The target was TctC, the receptor component of a tripartite-type tricarboxylate transporter from Acetobacteraceae.

Target sequence: MIARRSLFALPLLAAAPALAQERYPSRPIRFIVPFAAGAATDLRARIFAERMAQDWGQPVVVDNRGGANGFIAAEAVARARGDGYTLLFTSNTTHGSNPALFRRLPYDPIKDFEPVALLGVSTMLVVVNNNLGIRSIGDLIAYGRANPGKLSFGSGSQSSRMAGEMFKSMAGIDMENVSYRANPQAITDVISGTLPLMFCDTTTAIPQVREGRVRALAVTAGARISAMPDLPTVAEAGNLPGYELGTWTAVYATAGTPREIVDQLNAKLREILALPAVTERLRADATEPLTGSSDHLRDFTLAEIEKWTRVARQAGIQPE

Starting minibinder sequence: MSDETWEQFDSLSEQLRAAKKAGNEEEAKRVLEEMMELKKEASEKEDPENVANVFRSFLAFYAR

Backbone model:
């Protein structure tokens, strides 16, 4: 029928420069996500992917590449074509805490990426087993001081570990980290009493708190959140001025992605973030929409790397 | 999904779009059959749940 060679030649010859700008996106977009399906970042990626696909008339698919501290996903995007069709939909793990926790990364979080958009910030919750008689951050600190060597906390992410290490250091209590593959596994052990407490992402923790299966003591944010106005911050409830540790969600493209494509992606993602239905879903999970230009994300990323480096140093954590 | 599988998927999705734009139902059916074969092959070599999720999202888009 029609020769494939003649089809390829004709379109390219007729409009090459204008096609690059006028036709983004002209094929499927892939969100590479460094976490498993059902994790917080995955759920957020699917919200944006569905609406982008509807608005742009192109599929936007979520491709989970979990494991290796997010290295696999971040490296895949770092090595992809800088054409806007392979994007990293990620958290502070790949672009905030990993640079502080590892001497060598298989990607450069700054040089290998074009920042696209910050999409939200979250708190974590301090949750405890219901049967321990610990009902406040004050109770937790008192217990830890009275019982050196007896207290532990679980972590299924670097953010959860760092929140606990920061608390341990600032409160001056002996509290041992127990590592899990993921926070959903750790919170199951808090429910059962195998693990006394953890510092848990809101996507994992909120359903369990609402069902009464664990008790929330505080938020790790610097201020109380509107979703849980009765929960104090760790800083206020523990008399720990300066305690603040949160998580965030962002999109990065491969380095060299044209600025016009980055700007189109930024504008679309921010438009979707502003939809009342999307805002309501985020806030129900104690996540505040927070966004800006691609340049804002660049500055935010640099500031977050510095903060996580400072927290790791204060916790006595040497880079691996 | 591996980058090799993604490249094949991307090529087939372009063919499907072109066939639908042209109203060529036979070509669209042929391309969909090739996509299902790609899904089967990728599921045998890669994470089958992730492969299934990627293809489900894509096919649901075209079912609208």
């Amino acid at each position: 029928m029609i020769a494939r060679r003649s089809l390829f030649a004709l379109p390219l010859l007729a409009a090459a420069p204008a096609l690059a700008q006028e036709r983004y996106p002209s094929r499927p977009i892939r969100f590479i996500v460094p976490f498993a399906a059902g994790a917080a970042t995955d759920l957020r990626a699917r919200i944006f992917a569905e609406r982008m696909a509807q608005d742009w008339g192109q599929p936007v698919v979520v491709d989970n590449r979990g494991g290796a501290n997010g290295f696999i996903a971040a490296e895949a995007v770092a090595r992809a074509r800088g054409d806007g069709y392979t994007l990293l939909f990620t958290s502070n793990t790949t672009h905030g805490s990993n640079p502080a926790l590892f001497r060598r990364l298989p990607y450069d979080p700054i040089k290998d990426f074009e920042p696209v958009a910050l999409l939200g910030v979250s708190t974590m919750l301090v949750v405890v087993n219901n049967n321990l008689g610990i009902r406040s951050i004050g109770d937790l600190i008192a217990y830890g001081r009275a019982n050196p060597g007896k207290l532990s906390f679980g972590s299924g992410s670097q953010s959860s570990r760092m929140a606990g290490e920061m608390f341990k250091s600032m409160a001056g209590i002996d509290m041992e980290n127990v590592s899990y593959r993921a926070n959903p596994q750790a919170i199951t052990d808090v429910i059962s009493g195998t693990l006394p407490l953890m510092f848990c992402d809101t996507t994992t923790a909120i359903p369990q708190v609402r069902e009464g299966r664990v008790r929330a003591l505080a938020v790790t944010a610097g201020a109380r959140i509107s979703a849980m106005p009765d929960l104090p911050t760790v800083a206020e409830a523990g008399n720990l001025p300066g305690y603040e540790l949160g998580t965030w969600t962002a999109v990065y493209a491969t380095a060299g992605t044209p600025r016009e494509i980055v700007d189109q992606l930024n504008a679309k993602l921010r438009e979707i973030l502003a939809l009342p239905a999307v805002t309501e879903r985020l806030r129900a999970d104690a996540t505040e929409p927070l966004t800006g230009s691609s340049d804002h994300l660049r500055d935010f990323t640099l500031a977050e790397i510095e903060k996580w480096t400072r927290v790791a140093r204060q916790a006595g954590i040497q880079p691996e | 999904m591996s980058d090799e599988t993604w490249e094949q998927f991307d090529s087939l999705s372009e063919q499907l779009r072109a066939a639908k734009k042209a109203g060529n139902e036979e070509e669209a059916k042929r391309v969909l059959e090739e996509m299902m074969e790609l899904k089967k092959e990728a599921s045998e070599k890669e994470d089958p749940e992730n492969v299934a999720n990627v293809f489900r999202s894509f096919l649901a888009f075209y079912a609208r």

All structures and binding changes described here were computed, and none was confirmed by measurement.

The starting design served as the first template, meaning the best design so far. The first mutant combined N to Y at position 50 with F to V at position 61. N50, in the binder's third helix, had hydrogen-bonded to target D63 and the backbone of N64, while F61, in the loop after that helix, lay against target A53, G57, Q58 and P59. Should both substitutions be made, the prediction ran, recognition of the target would deteriorate sharply. The mutant could not be placed reliably on the target. Tyrosine may have been too large to reproduce the asparagine's hydrogen bonds, or valine too short for the patch, but their effects could not be separated.

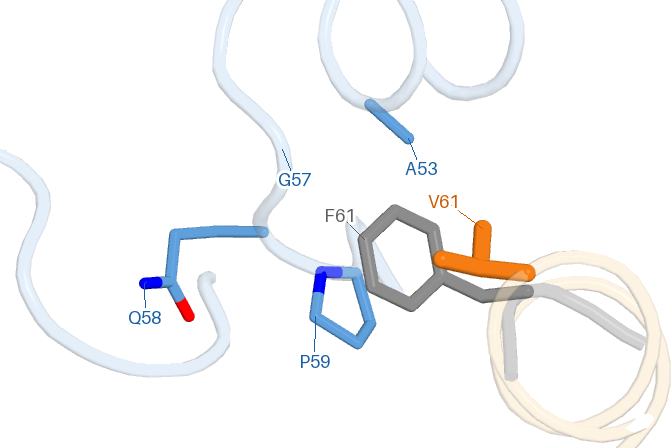
F to V at position 61, with the old side chain in gray, the new one in orange, and target A53, G57, Q58 and P59 in blue. Dashes in these pictures mark polar contacts in a single prediction; a bond that most other predictions lack is treated as absent in the text.

Next came R to M at position 17 with F to I at position 61. R17, in the binder's first helix, had donated a hydrogen bond to the backbone of target S26, and F61 covered the patch around target P59. The predicted binding outcome, relative to the template, was a loss. Again no dependable bound structure emerged. Methionine cannot donate that hydrogen bond, and isoleucine, branched close to the backbone, may have fitted the patch awkwardly. Either could have contributed.

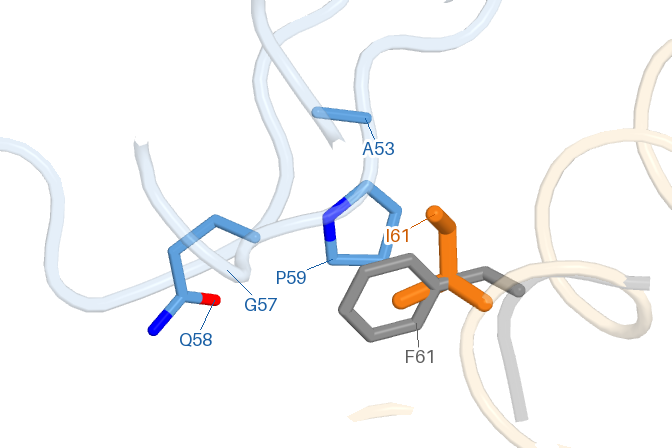
F to I at position 61, beside target A53, G57, Q58 and P59.

F to L at position 61 was then made alone, replacing the ring that rested on target A53 and the G57 to P59 loop. Following this substitution, the target was expected to be bound far worse than by the template. The binder's placement was uncertain, so the leucine's contacts could not be read. In this background, the interface seemed to depend on the broad nonpolar surface of the phenylalanine.

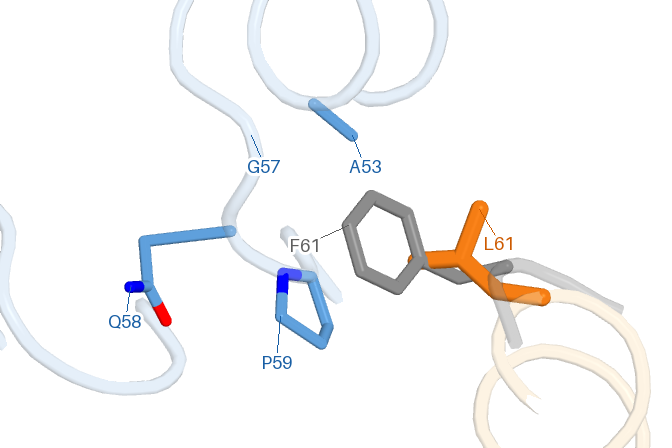
F to L at position 61, laid onto the template's pose, with target A53, G57, Q58 and P59.

Another mutant paired E to D at position 14 with F to L at position 61. Binder E14, in the first helix, had only grazed target S26, whereas F61 sat against the patch around target P59. This variant was one to drop, with far worse predicted binding. It too lacked a trustworthy bound arrangement. The leucine alone had done similar damage, and shortening a peripheral acid evidently offered no rescue.

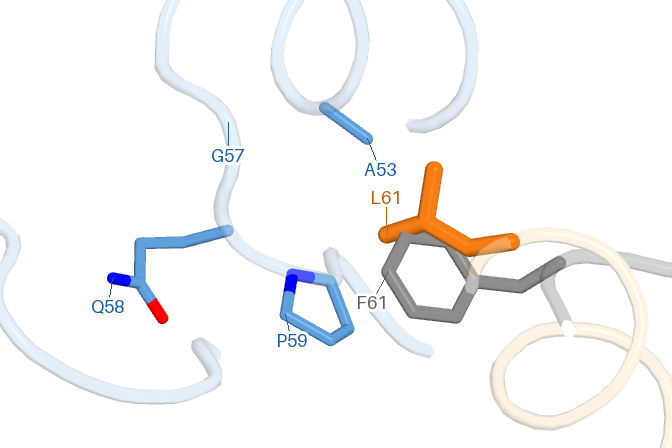
F to L at position 61 in the double mutant, near target A53, G57, Q58 and P59.

S to Q at position 2 was tried with S to W at position 57. Binder S2, in the N-terminal loop, had brushed target R65, and S57, in the third helix, rested on target V61. The short version of the prediction: likely much worse binding. The model settled on no clear complex. I suspected that tryptophan crowded a place where the helix ran close to the target, although neither substitution was tested alone.

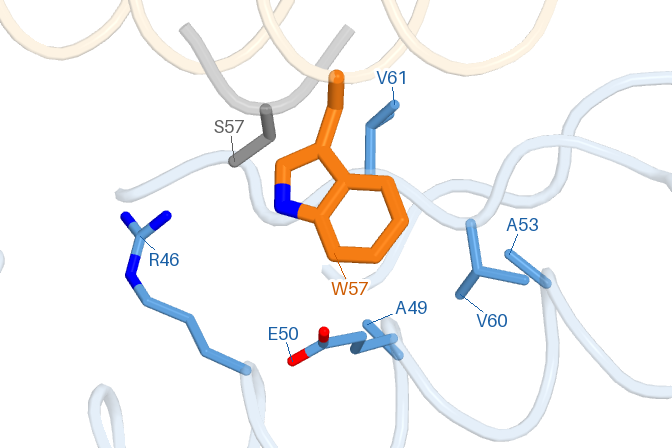
S to W at position 57, among target R46, A49, E50, A53, V60 and V61.

D to N at position 3 neutralized a first-helix residue that had formed salt bridges with target R30 and R65. Should this substitution be made, recognition was predicted to continue essentially unaltered. The asparagine hydrogen-bonded to target R30 and the backbone of A76, and touched A80. Elsewhere, the backbone of binder M1 gained a hydrogen bond to target R30, while binder D10 and F58 settled against target R27 and P28, respectively. These additions may have offset the lost salt bridges. The starting design remained the template.

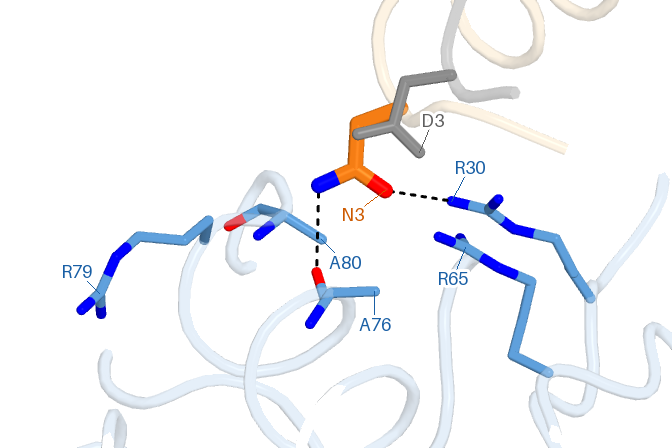
D to N at position 3, with target R30, R65, A76, R79 and A80.

The next mutant carried W to F at position 6 and R to Y at position 17, both in the first helix. W6 had lain against target R30 and V61, and R17 had hydrogen-bonded to the backbone of target S26. Against the template, the computed binding outcome was a large gain, and this mutant became the new template. F6 kept the tryptophan's partners and added target P28, while Y17 found no consistent partner. Binder D10 now touched target P28, and binder F58 reached both P28 and V61. In exchange, D10 lost its salt bridge to target R27, and binder S13 and V54 drew away from target P28 and D63, respectively. The smaller ring perhaps let the helices seat more comfortably, but the credit belonged to the pair.

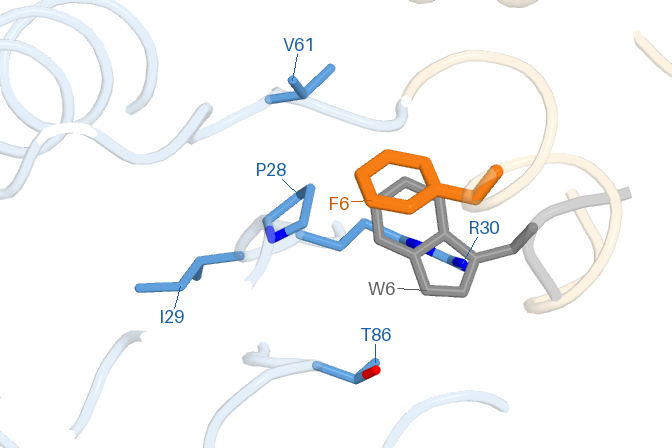
W to F at position 6, surrounded by target P28, I29, R30, V61 and T86.

On this template, D to E at position 3 lengthened the acid that paired with target R30. Following the substitution, the target was predicted to be held far more weakly than by the template. The glutamate still formed that salt bridge, so the contacts did not explain the loss.

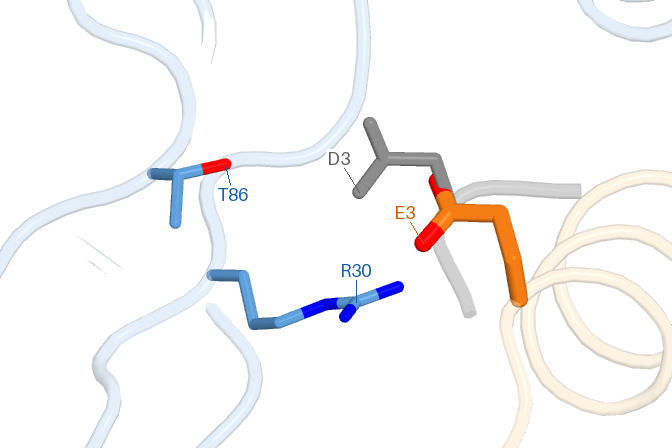
D to E at position 3, near target R30 and T86.

S to D at position 57 put a charge where the serine had touched target V61. This variant was a keeper, predicted to bind better, and took over as the template. The aspartate stayed against V61 and added a salt bridge to target R46. A short acid probably suited the site because it could reach the arginine without demanding much room.

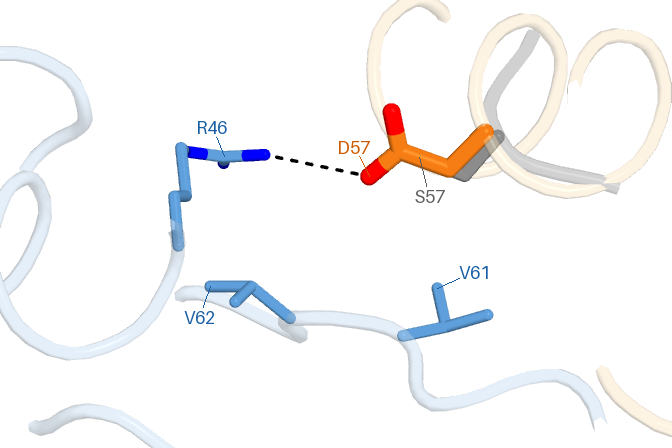
S to D at position 57, with target R46, V61 and V62.

F to E at position 6 was then combined with E to D at position 49. Binder F6 had nestled among target P28, R30 and V61, and E49, in the third helix, had leaned on target A37. In short, the model pointed to much worse binding. It gave no reliable orientation for the binder. Putting a charge against proline and valine was the likelier cause, though the shorter acid at position 49 could also have mattered.

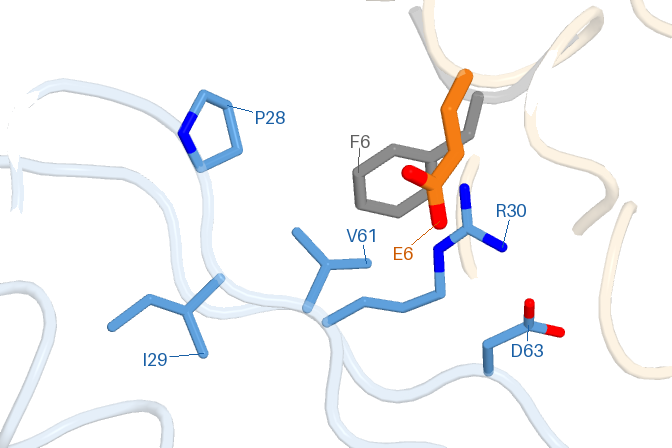
F to E at position 6, laid onto the template's pose, with target P28, I29, R30, V61 and D63.

F to Q at position 6, made alone, exchanged the ring that contacted target P28, R30 and V61 for a neutral amide. Should that exchange be made, recognition was expected to deteriorate severely. No convincing complex was found. Since glutamine carries no charge, losing the aromatic, nonpolar surface appeared sufficient to undermine the interface.

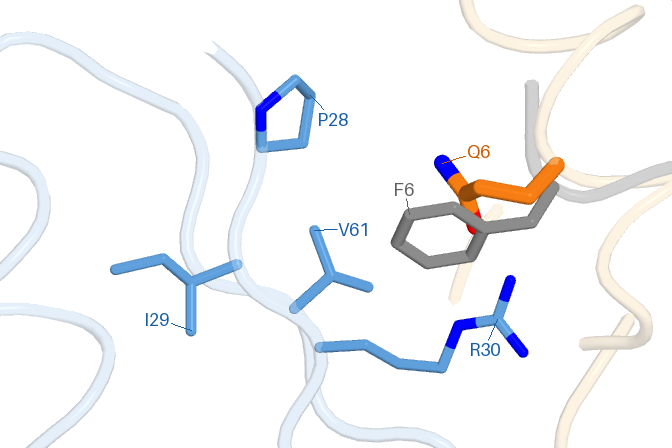
F to Q at position 6, superposed on the template's pose, with target P28, I29, R30 and V61.

D to E at position 3 came up again, now on the template carrying D57, where binder D3 still paired with target R30. The modelled outcome for binding, compared with that template, was a large loss. E3 formed salt bridges with both target R30 and R65, but the backbone of binder M1 lost its hydrogen bond to R30. The extra methylene may have disturbed the fit around the binder's N terminus. With asparagine tolerated earlier, albeit on another template, length seemed to matter more here than charge.

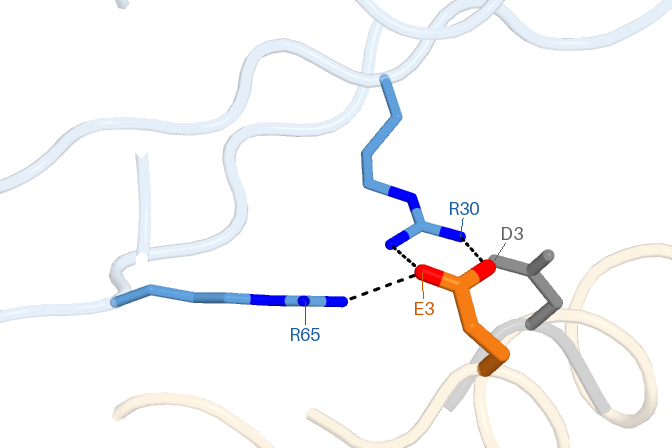
D to E at position 3, beside target R30 and R65.

S to Y at position 2 enlarged a loop residue that had made only glancing contact with target R30. Following this substitution, the target was predicted to be bound about as well as by the template, which was retained. The tyrosine likewise just skimmed R30, and binder D57 slipped out of contact with target V61. The side chain at position 2 probably lay too far outside the interface to contribute much.

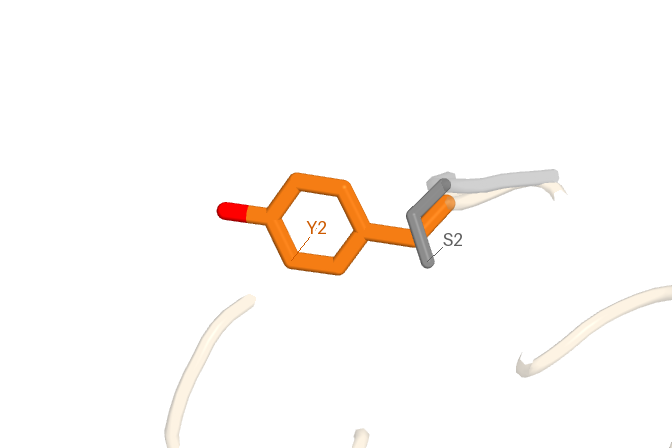
S to Y at position 2, with no target residue close enough to be drawn.

F to L at position 61 returned, this time alongside binder F6, Y17 and D57. The phenylalanine had still been lying on target A53, G57, Q58 and P59. This variant was one to keep, with better predicted binding, and it became the template. Leucine touched the same residues, so the contacts did not explain why a previously damaging substitution now helped. Possibly the intervening substitutions had anchored or shifted the binder enough for a smaller, more flexible side chain to fit well.

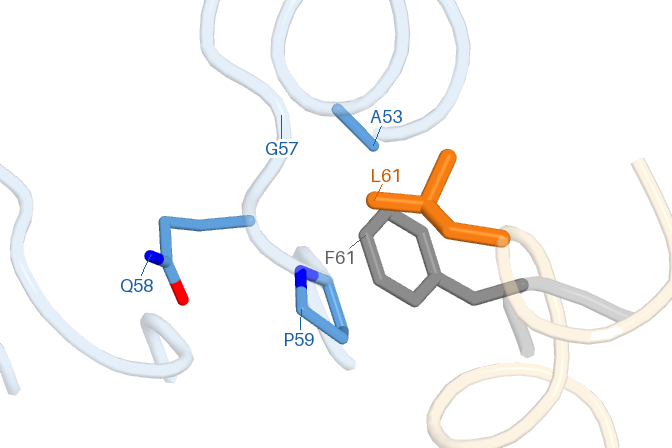
F to L at position 61, against target A53, G57, Q58 and P59.

F to W at position 58 enlarged a third-helix ring that had spanned target P28 and V61. The short version: binding was likely to be far worse. The tryptophan touched target P59 instead. Binder S13 met target P28, and binder E14 lay against target R27 and formed a salt bridge with it. However, binder M1 lost its backbone hydrogen bond to target R30, and binder E49 and N53 parted from target A37 and R46, respectively. Such scattered changes suggested that the larger ring had tilted the whole binder.

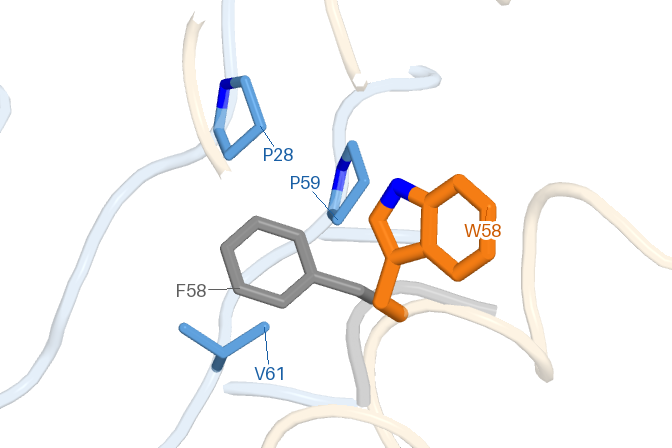
F to W at position 58, with target P28, P59 and V61.

F to D at position 6 was made together with V to M at position 54. In this template F6 contacted target R30 and V61, and V54, in the third helix, contacted target V61 and D63. Should both be made, recognition was predicted to fall off steeply, so the template stood. The mutant's position on the target was unresolved. The result agreed with the other polar replacements of F6, although crowding by the longer methionine could not be excluded.

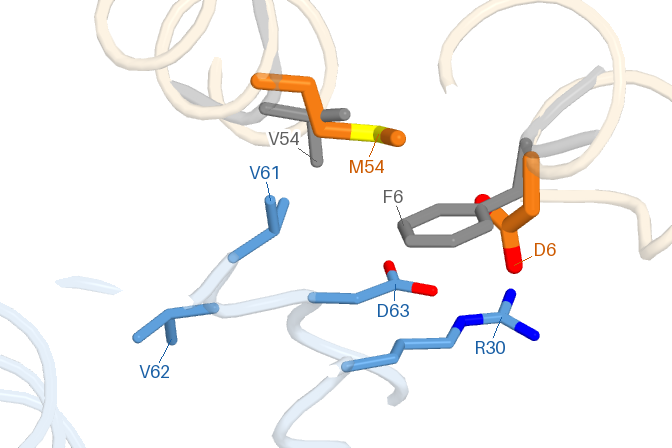
F to D at position 6 and V to M at position 54, laid onto the template's pose, with target R30, V61, V62 and D63.

The best design overall carried W to F at position 6, R to Y at position 17, S to D at position 57 and F to L at position 61. Its interface was modelled with confidence, and it was predicted to bind far better than the starting design.

Final sequence: MSDETFEQFDSLSEQLYAAKKAGNEEEAKRVLEEMMELKKEASEKEDPENVANVFRDFLALYAR

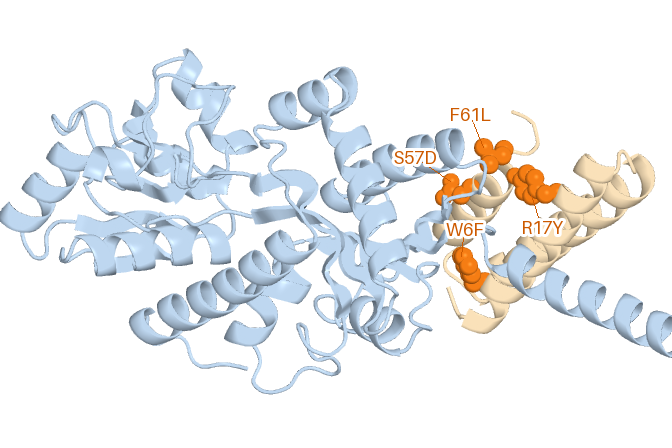
The whole final complex, with the target in pale blue, the binder in pale orange and the substituted side chains as orange spheres.

Taken together, the predictions favored a nonpolar core around target V61, supplied by binder F6, V54 and F58. Phenylalanine was the best residue tried at positions 6 and 58. Beside this core, the patch from target A53 to P59 called for a hydrophobic residue at binder position 61, with leucine preferred only once the other substitutions were present. Binder Y17 also reached target P59 in the final model, though its contribution was never isolated.

Around the core, the predictions favored short polar side chains on the binder: aspartate at position 57 for target R46 and the V62 backbone, and aspartate at position 3 for target R30 and R65, with asparagine tolerated there in the starting design. They retained hydrogen bonds from binder N50 to target D63 and N64, and from the binder's M1 backbone to target R30, D63 and R65. They argued against polar residues at position 6, glutamate at position 3, tryptophan at position 58 and, less certainly, bulky rings at positions 50 and 57.